Side-chain preferences of a nanobody against a Vibrionales HTH cro/C1-type protein

A leucine on one of the target's helices stood out at this site, lying against a cluster of largely aromatic side chains from the binder. The target was an HTH cro/C1-type domain-containing protein from Vibrionales, possibly a single domain of it, and the binder was a nanobody of 122 residues. Every structure and every effect on binding came from computational prediction, and none was measured.

Target sequence: MLMSQEPIVIALIERRKLGNWSQEKLAASAGMSLKTYQRIERGEADIKMSQYRSITRTLKVTDLDVVLDVVGASEAAAEDVAAASRLLTSEERMLLIKLILSVKKQK

Starting nanobody: EVQLLESGGGEVQPGGSLRLSCAASGSLFIFAILSWYRQAPGKQREWVSTIYPLGETYYAESVKGRFTISRDNAKNTLYLQMSSLRAEDTAVYYCARIKFDDSSGDGISHYWGQGTLVTVKP

Predicted complex (target, then binder):
């Protein structure tokens, strides 16, 4: 029913484009078929953790990079940040929470 | 209520330099993913450079080695230092901030500035 892209996937798409990776080249390097990769980008298939890890390894981006992309581009929507923050260690989550709270406090 | 205001455009000779600035307002600048785009007369807007919150930078091949993107989070300001300018760099330059927007066709929209004109004279 829903055909929306996950914020984590949107972050990876932008990083792919900026790194000058075609979908075909990225899918091959991440060990999946082009058709599978395209369905993930279009929101037609859920991304598995193994696929996520292969993509981030290929793009050389960290989990923290991806979480910060979501925070900055989703305007800190709580549900998007909560979903992405599961990629972080508990220390990283606490630091991110403290940073967010310090920004809102200065408002 | 994100607002972006570019400045620093003008006329320069080939080989010259300019520094563009983009003053940003709105919340959460330190988390913003920020870009420069440009649009030459009669052409489509093209991507120039992007800087991420932790400082990683990306450049279009046509400007690599000549342009430097940077940000000053204390001043909420994005910069583009342009050097070795060429006639083909003549364009209106736009500051942009990425927004994830699942109601758009590709999940991304932008906040745009008004643009600043850079002219490289022959």

Residues were numbered sequentially along each chain, with no antibody numbering scheme. The leucine was target Leu18, which met the binder's Trp47, Thr50, Tyr52 and Tyr58. Of the three binding loops, CDR1 lay on a hydrophobic patch around target Leu99, CDR2 spanned target Leu18 and Leu68, and CDR3 reached target Pro7, Ile10 and Ala73. Each design made one edit to the parent sequence, meaning the best binder up to that point.

Design 1. With proline in place of Gly105, the binder was predicted to attach as firmly as the parent sequence, which was retained. This CDR3 glycine had no lasting contact, and proline only grazed target Gln5, while binder Tyr58 gained contact with target Gly19. Proline restricts the backbone far more than glycine, but the loop apparently tolerated either.

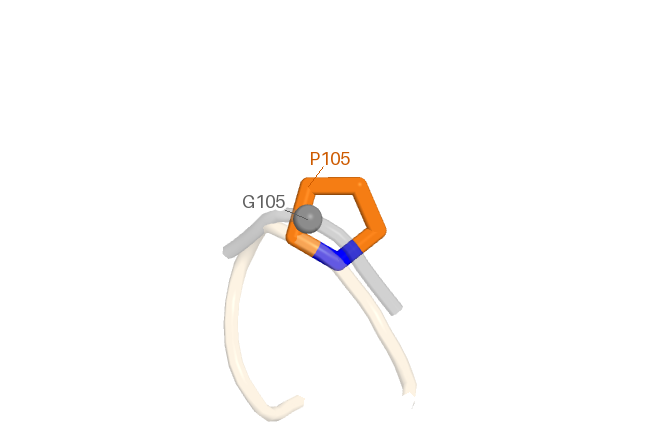
Proline in place of Gly105, with the old residue gray and the new orange; target residues, blue in these close-ups, were too distant to draw here. The close-ups each come from a single predicted structure, whose polar contacts are dashed; the text goes by what most predictions agree on, which may be fewer bonds.

Design 2. The computed outcome of leucine in place of Ile98 was flat for binding, and the edit was set aside. Both isomers rested on target Glu14 from CDR3, and leucine also reached target Ala73. Binder Ile108 meanwhile left target Ile10, so gain and loss may have cancelled.

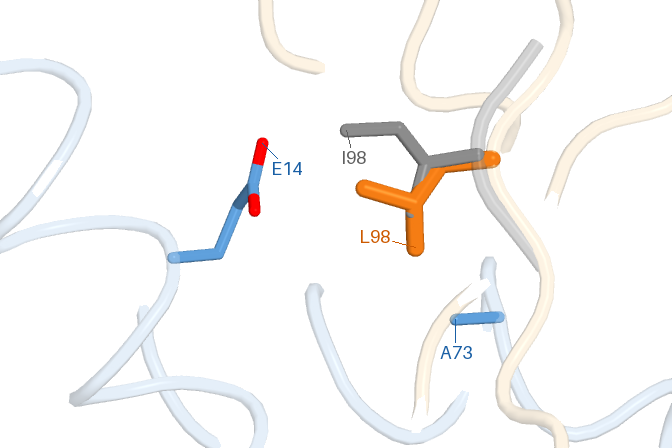
Leucine in place of Ile98, with target Glu14 and Ala73.

Design 3. Introducing glycine in place of Leu28 left predicted affinity about level, and the parent sequence stood. The CDR1 leucine had only brushed target Val103, and glycine made no persistent contact. There was probably little to lose by removing so loosely engaged a side chain.

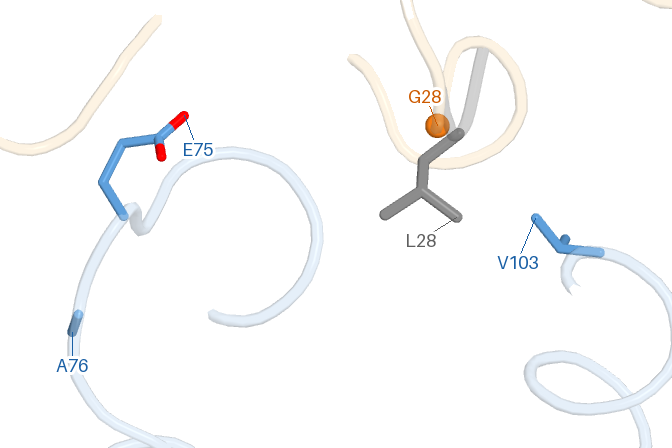
Glycine in place of Leu28, with target Glu75, Ala76 and Val103.

Design 4. The variant with threonine in place of Asp106 was indistinguishable from the parent sequence in modelled binding and was not kept. In CDR3, aspartate had skimmed target Gln5 and Lys17, and threonine skimmed only Gln5; binder Tyr111 also settled against target Glu75. The negative charge near that lysine seemed to contribute little.

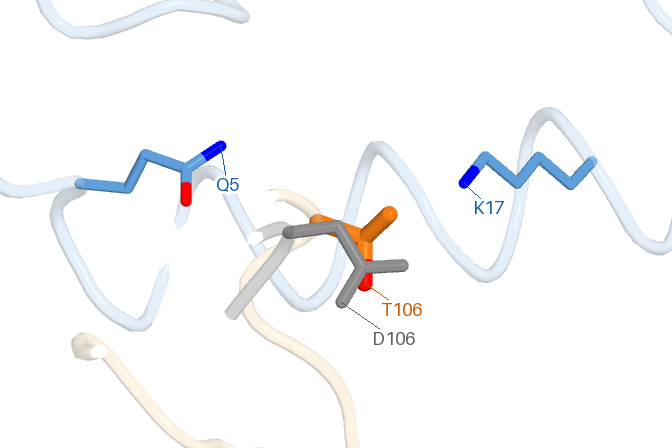
Threonine in place of Asp106, with target Gln5 and Lys17.

Design 5. Carrying threonine in place of Glu56, the binder was predicted to attach more firmly, and it became the parent sequence. The CDR2 glutamate had formed a salt bridge with target Arg15 but also sat near the negative charge of target Asp65. Neutral threonine only just reached Arg15, while binder Leu54 gained packing on target Leu64 and binder Tyr58 on target Gly19. Relief of repulsion and closer packing plausibly outweighed the lost salt bridge.

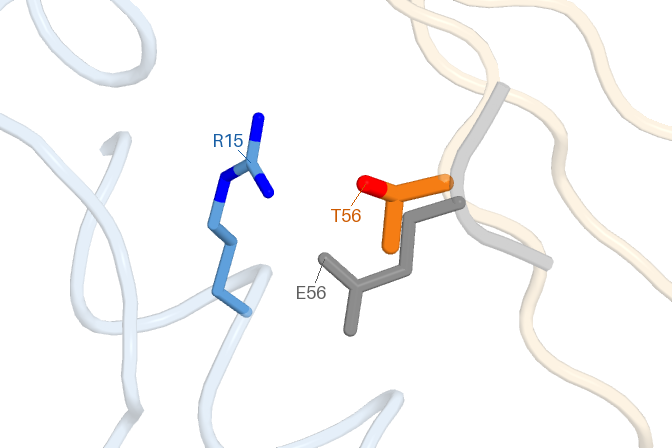
Threonine in place of Glu56, with target Arg15.

Design 6. Proline in place of Gly105, computed against the new parent sequence, was neutral for binding and was left out. Neither residue held a contact with the target, which suggested that this position lay outside the working interface.

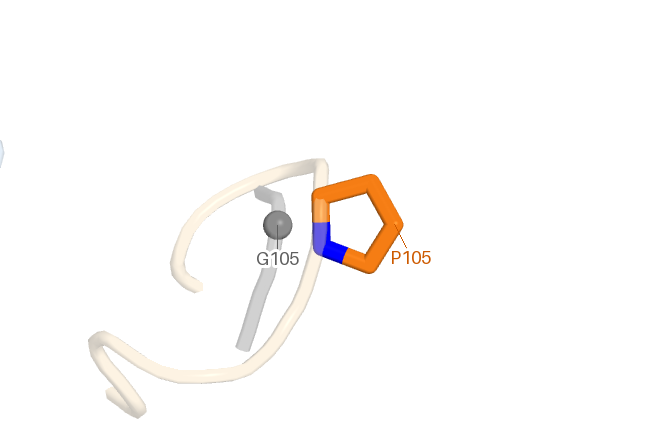
Proline in place of Gly105, with no target residue near enough to draw.

Design 7. Putting phenylalanine in place of Tyr58 preserved the expected affinity, and tyrosine stayed. Either ring lay on target Leu18 and Gly19. Because the edit removed only the hydroxyl, the ring appeared to be the useful part of this CDR2 residue.

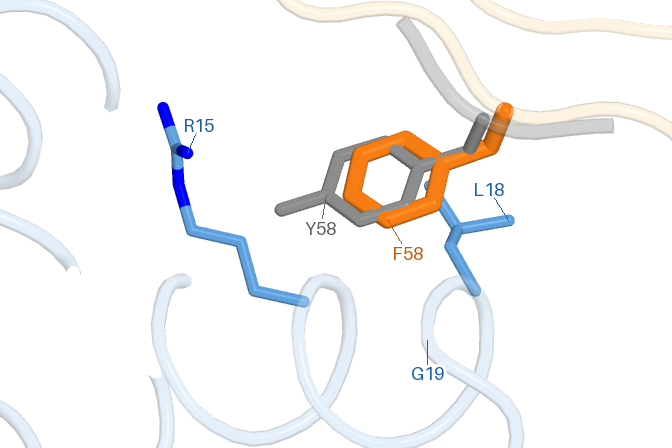
Phenylalanine in place of Tyr58, with target Arg15, Leu18 and Gly19.

Design 8. Set against the parent sequence, tryptophan in place of Phe100 gave comparable predicted binding and was not adopted. This CDR3 phenylalanine had nestled among target Pro7, Ile10, Ala11, Asp69, Val70 and Ala73, with a main-chain hydrogen bond to Ala73. Tryptophan gave up Ala11 and Asp69, added target Ala76, and hydrogen-bonded instead to the backbones of target Val70 and Ser74. Binder Arg97 and Lys99 also engaged Ser74, and binder Tyr58 bonded to target Arg15. Either large aromatic seemed to fill the space, and the new hydrogen bonds brought no net advantage.

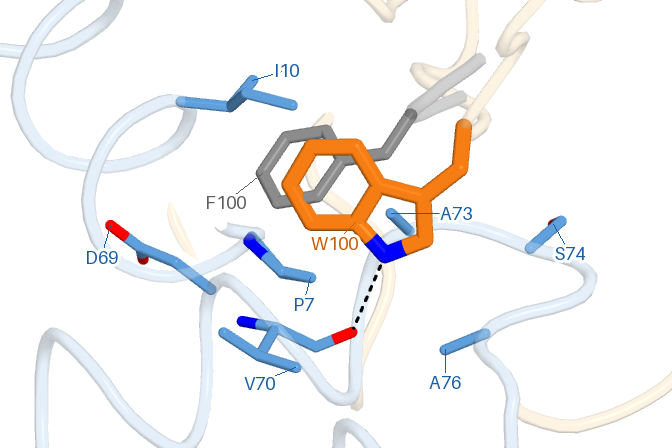
Tryptophan in place of Phe100, with target Pro7, Ile10, Val70, Ala73 and Ser74.

Design 9. With phenylalanine in place of Tyr111, the binder was expected to hold on about equally well, so the parent sequence was unchanged. A hydrogen bond from CDR3 to target Glu75 gave way to a faint contact, and binder Ile108 picked up target Glu14. The bond may have been worth little, as is common where water competes for the same partners.

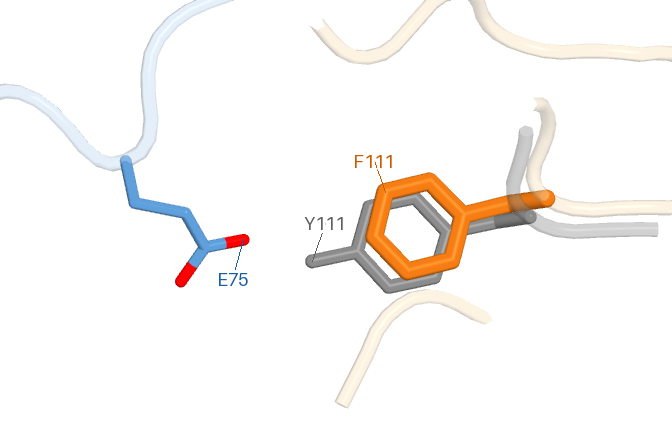
Phenylalanine in place of Tyr111, with target Glu75.

Design 10. The computed effect of tryptophan in place of Tyr58 was negative for binding, and the edit was dropped. Tryptophan covered target Leu18 and Gly19 as tyrosine had, so the contacts did not explain the loss. Since phenylalanine was tolerated, the larger double ring may have fitted this helix surface less comfortably.

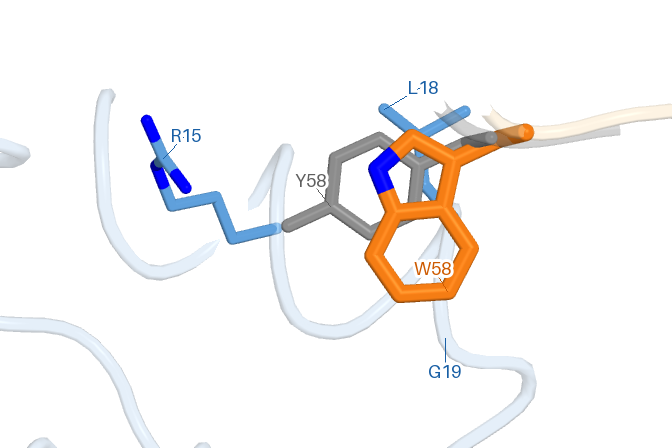
Tryptophan in place of Tyr58, with target Arg15, Leu18 and Gly19.

Design 11. Introducing valine in place of Phe100 lowered predicted affinity, and phenylalanine was retained. Of the ring's broad footprint, valine kept only target Ala73, without the main-chain hydrogen bond. New contacts from binder Ile98 to Ala73 and binder Ile108 to target Glu14 did not compensate. Valine was hydrophobic but probably too short to reach target Pro7, Ile10 and Val70.

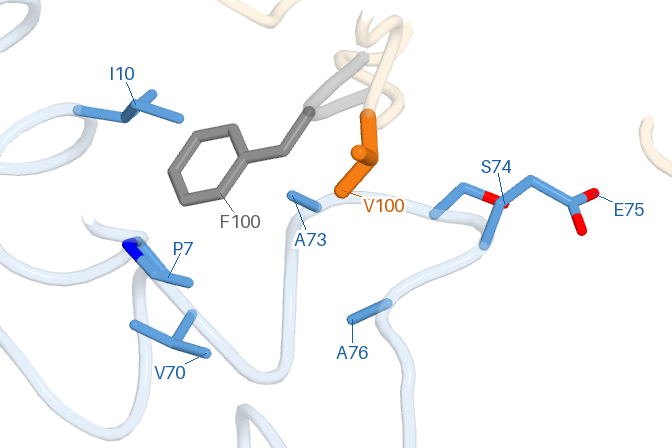
Valine in place of Phe100, with target Pro7, Ile10, Val70 and Ala73.

Design 12. The variant with tyrosine in place of Asp106 matched the parent sequence in modelled binding and went no further. Aspartate's glancing contacts with target Gln5 and Lys17 disappeared, and binder Leu28 came off target Val103. An aromatic ring apparently offered nothing where it found no surface to rest on.

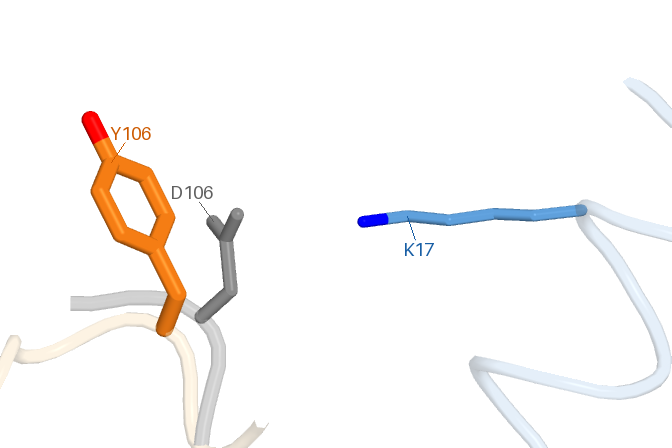
Tyrosine in place of Asp106, with target Lys17.

Design 13. Bearing valine in place of Ile108, the binder was predicted to attach with much the same firmness, and isoleucine stayed. Packing at this CDR3 position shifted from target Ile10 to target Glu14, seemingly an even trade.

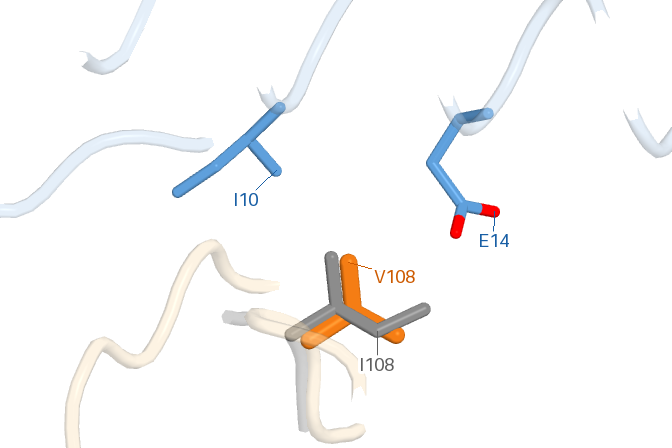
Valine in place of Ile108, with target Ile10 and Glu14.

Design 14. Proline in place of Phe100 was computed to be strongly negative for binding and was rejected. Proline lay against target Ala73, Ser74 and Glu75, abandoning the ring's other partners and the main-chain hydrogen bond. Binder Tyr58 gained target Arg15, and binder Ile98 gained Ala73. Proline has a constrained backbone and no amide hydrogen, which may explain why it cost more than the similarly small valine.

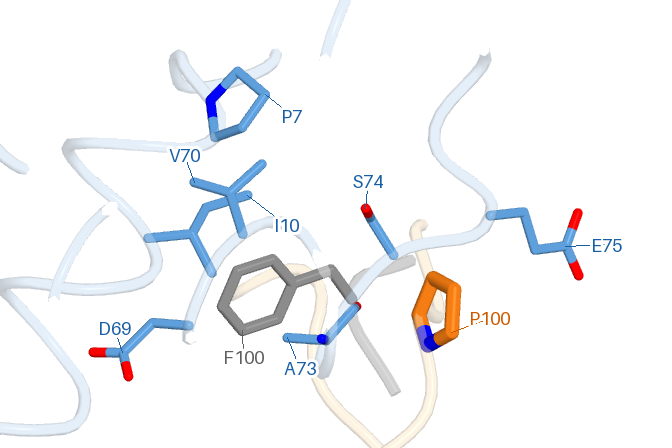
Proline in place of Phe100, with target Pro7, Ile10, Val70, Ala73, Ser74 and Glu75.

Design 15. Putting leucine in place of Ile98, now alongside Thr56, raised predicted affinity, and the edit entered the parent sequence. Leucine again kept target Glu14 and added target Ala73. Binder Ile108 gained Glu14, while binder Phe100 lost target Asp69. The same edit had been flat in design 2, where Ile108 lost packing, so its value may have depended on how its neighbours settled.

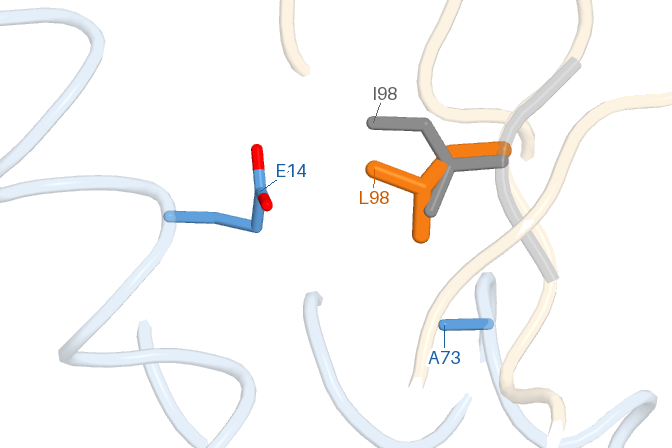
Leucine in place of Ile98, with target Glu14 and Ala73.

Design 16. Compared with the parent sequence, phenylalanine in place of Leu28 gave indistinguishable modelled binding and was not carried forward. Leucine had hovered at target Glu75, Ala76 and Val103, whereas the ring pressed against Ala76 and Val103. Binder Ile30 lost target Leu99, perhaps offsetting the gain.

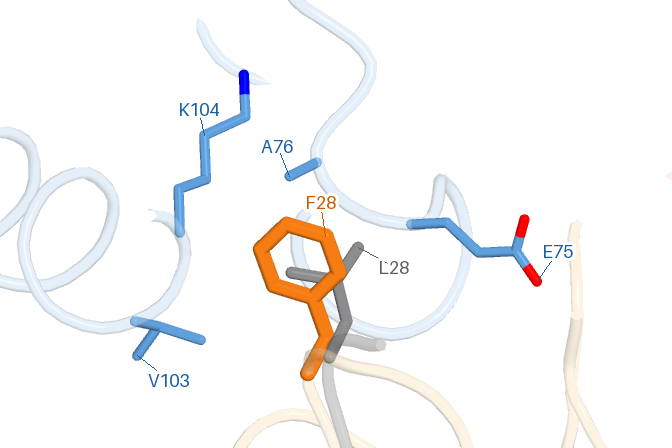
Phenylalanine in place of Leu28, with target Glu75, Ala76, Val103 and Lys104.

Design 17. With alanine in place of Pro53, the binder was expected to attach more firmly, and it became the parent sequence. Neither residue made a stable target contact, and binder Leu98 lost its packing on target Glu14 and Ala73, so the contacts did not account for the gain. One possibility was that removing proline eased the CDR2 backbone between Tyr52 and Leu54, both of which touched the target.

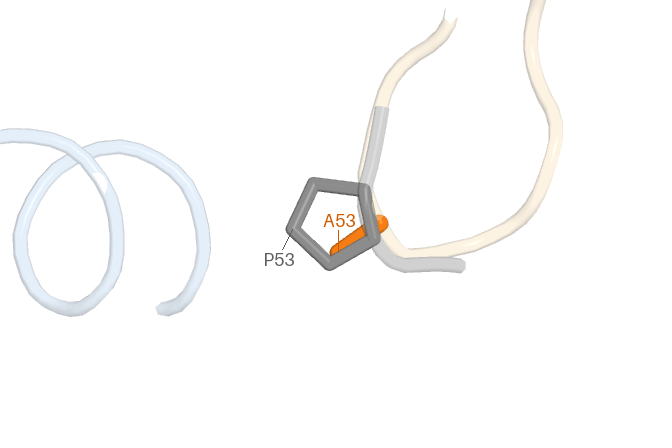
Alanine in place of Pro53, with no target residue near enough to draw.

Design 18. The computed outcome of asparagine in place of Phe100 was negative for binding, and the parent sequence stood. Asparagine kept both the packing and the main-chain hydrogen bond at target Ala73 but lost target Pro7, Ile10, Val70 and Ser74. Binder Leu98 regained Ala73, and binder Leu28 left target Glu75. With the hydrogen bond intact, the missing ring was the likely cause.

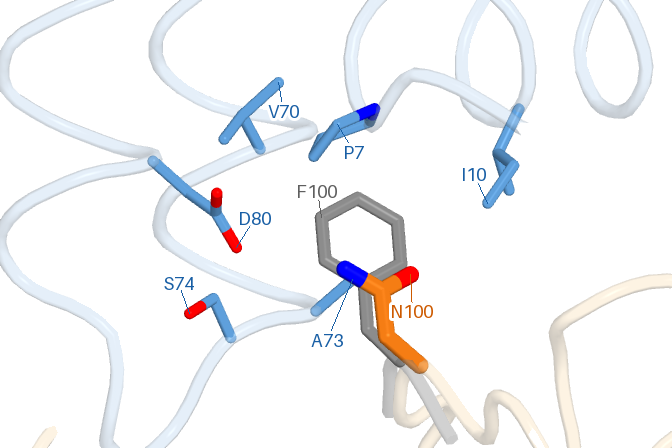
Asparagine in place of Phe100, with target Pro7, Ile10, Val70, Ala73 and Ser74.

Design 19. Introducing tyrosine in place of Phe31 reduced predicted affinity, and the edit was discarded. Both CDR1 rings sat among target Leu68, Val71, Leu99 and Ile100. Elsewhere, binder Leu98 regained target Glu14 and binder Leu28 lost target Val103. The ring's partners were unchanged and all nonpolar, so the penalty may have come from taking a hydroxyl out of water without giving it a hydrogen bond.

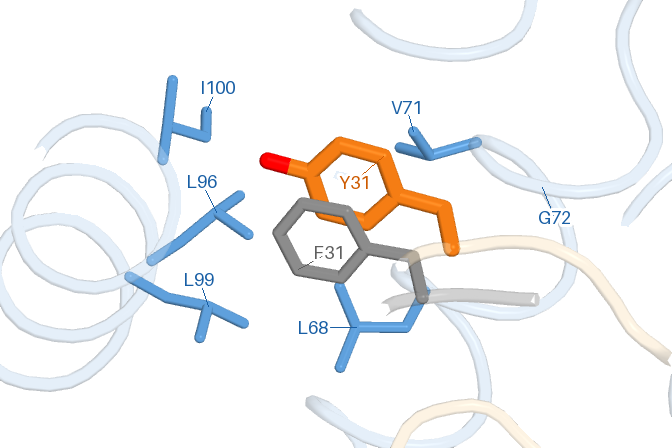
Tyrosine in place of Phe31, with target Leu68, Val71, Leu99 and Ile100.

The best of the series was design 17, which combined alanine in place of Pro53, threonine in place of Glu56 and leucine in place of Ile98. Its predicted binding was far better than that of the starting nanobody, and its interface was modelled with confidence.

Final nanobody: EVQLLESGGGEVQPGGSLRLSCAASGSLFIFAILSWYRQAPGKQREWVSTIYALGTTYYAESVKGRFTISRDNAKNTLYLQMSSLRAEDTAVYYCARLKFDDSSGDGISHYWGQGTLVTVKP

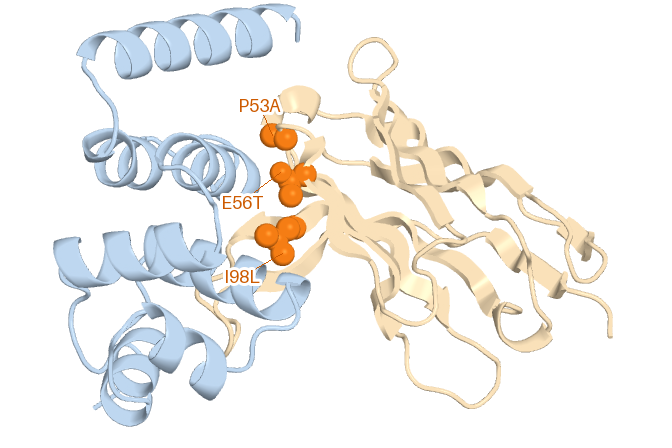
The whole final complex, with the target pale blue, the binder pale orange and the side chains that differ from the start as orange spheres.

Taken together, the predictions favored a binder anchored by aromatic rings. Position 100 needed a large one, phenylalanine or tryptophan, reaching target Pro7, Ile10, Val70 and Ala73. Position 31 preferred phenylalanine on the hydrophobic patch around target Leu68 and Leu99, and position 58 accepted tyrosine or phenylalanine against target Leu18. Binder Ile30, Ile33, Trp47, Thr50, Tyr52 and Leu54 also carried the interface but were never varied.

Around these anchors, the predictions favored neutral threonine at binder position 56, alanine at 53 and, with Thr56 present, leucine at 98. They were indifferent to the edits tried at 28, 105, 106, 108 and 111. The choices they counted against were glutamate at 56 near target Asp65, a ring hydroxyl at 31, tryptophan at 58, and a small side chain at 100, above all proline.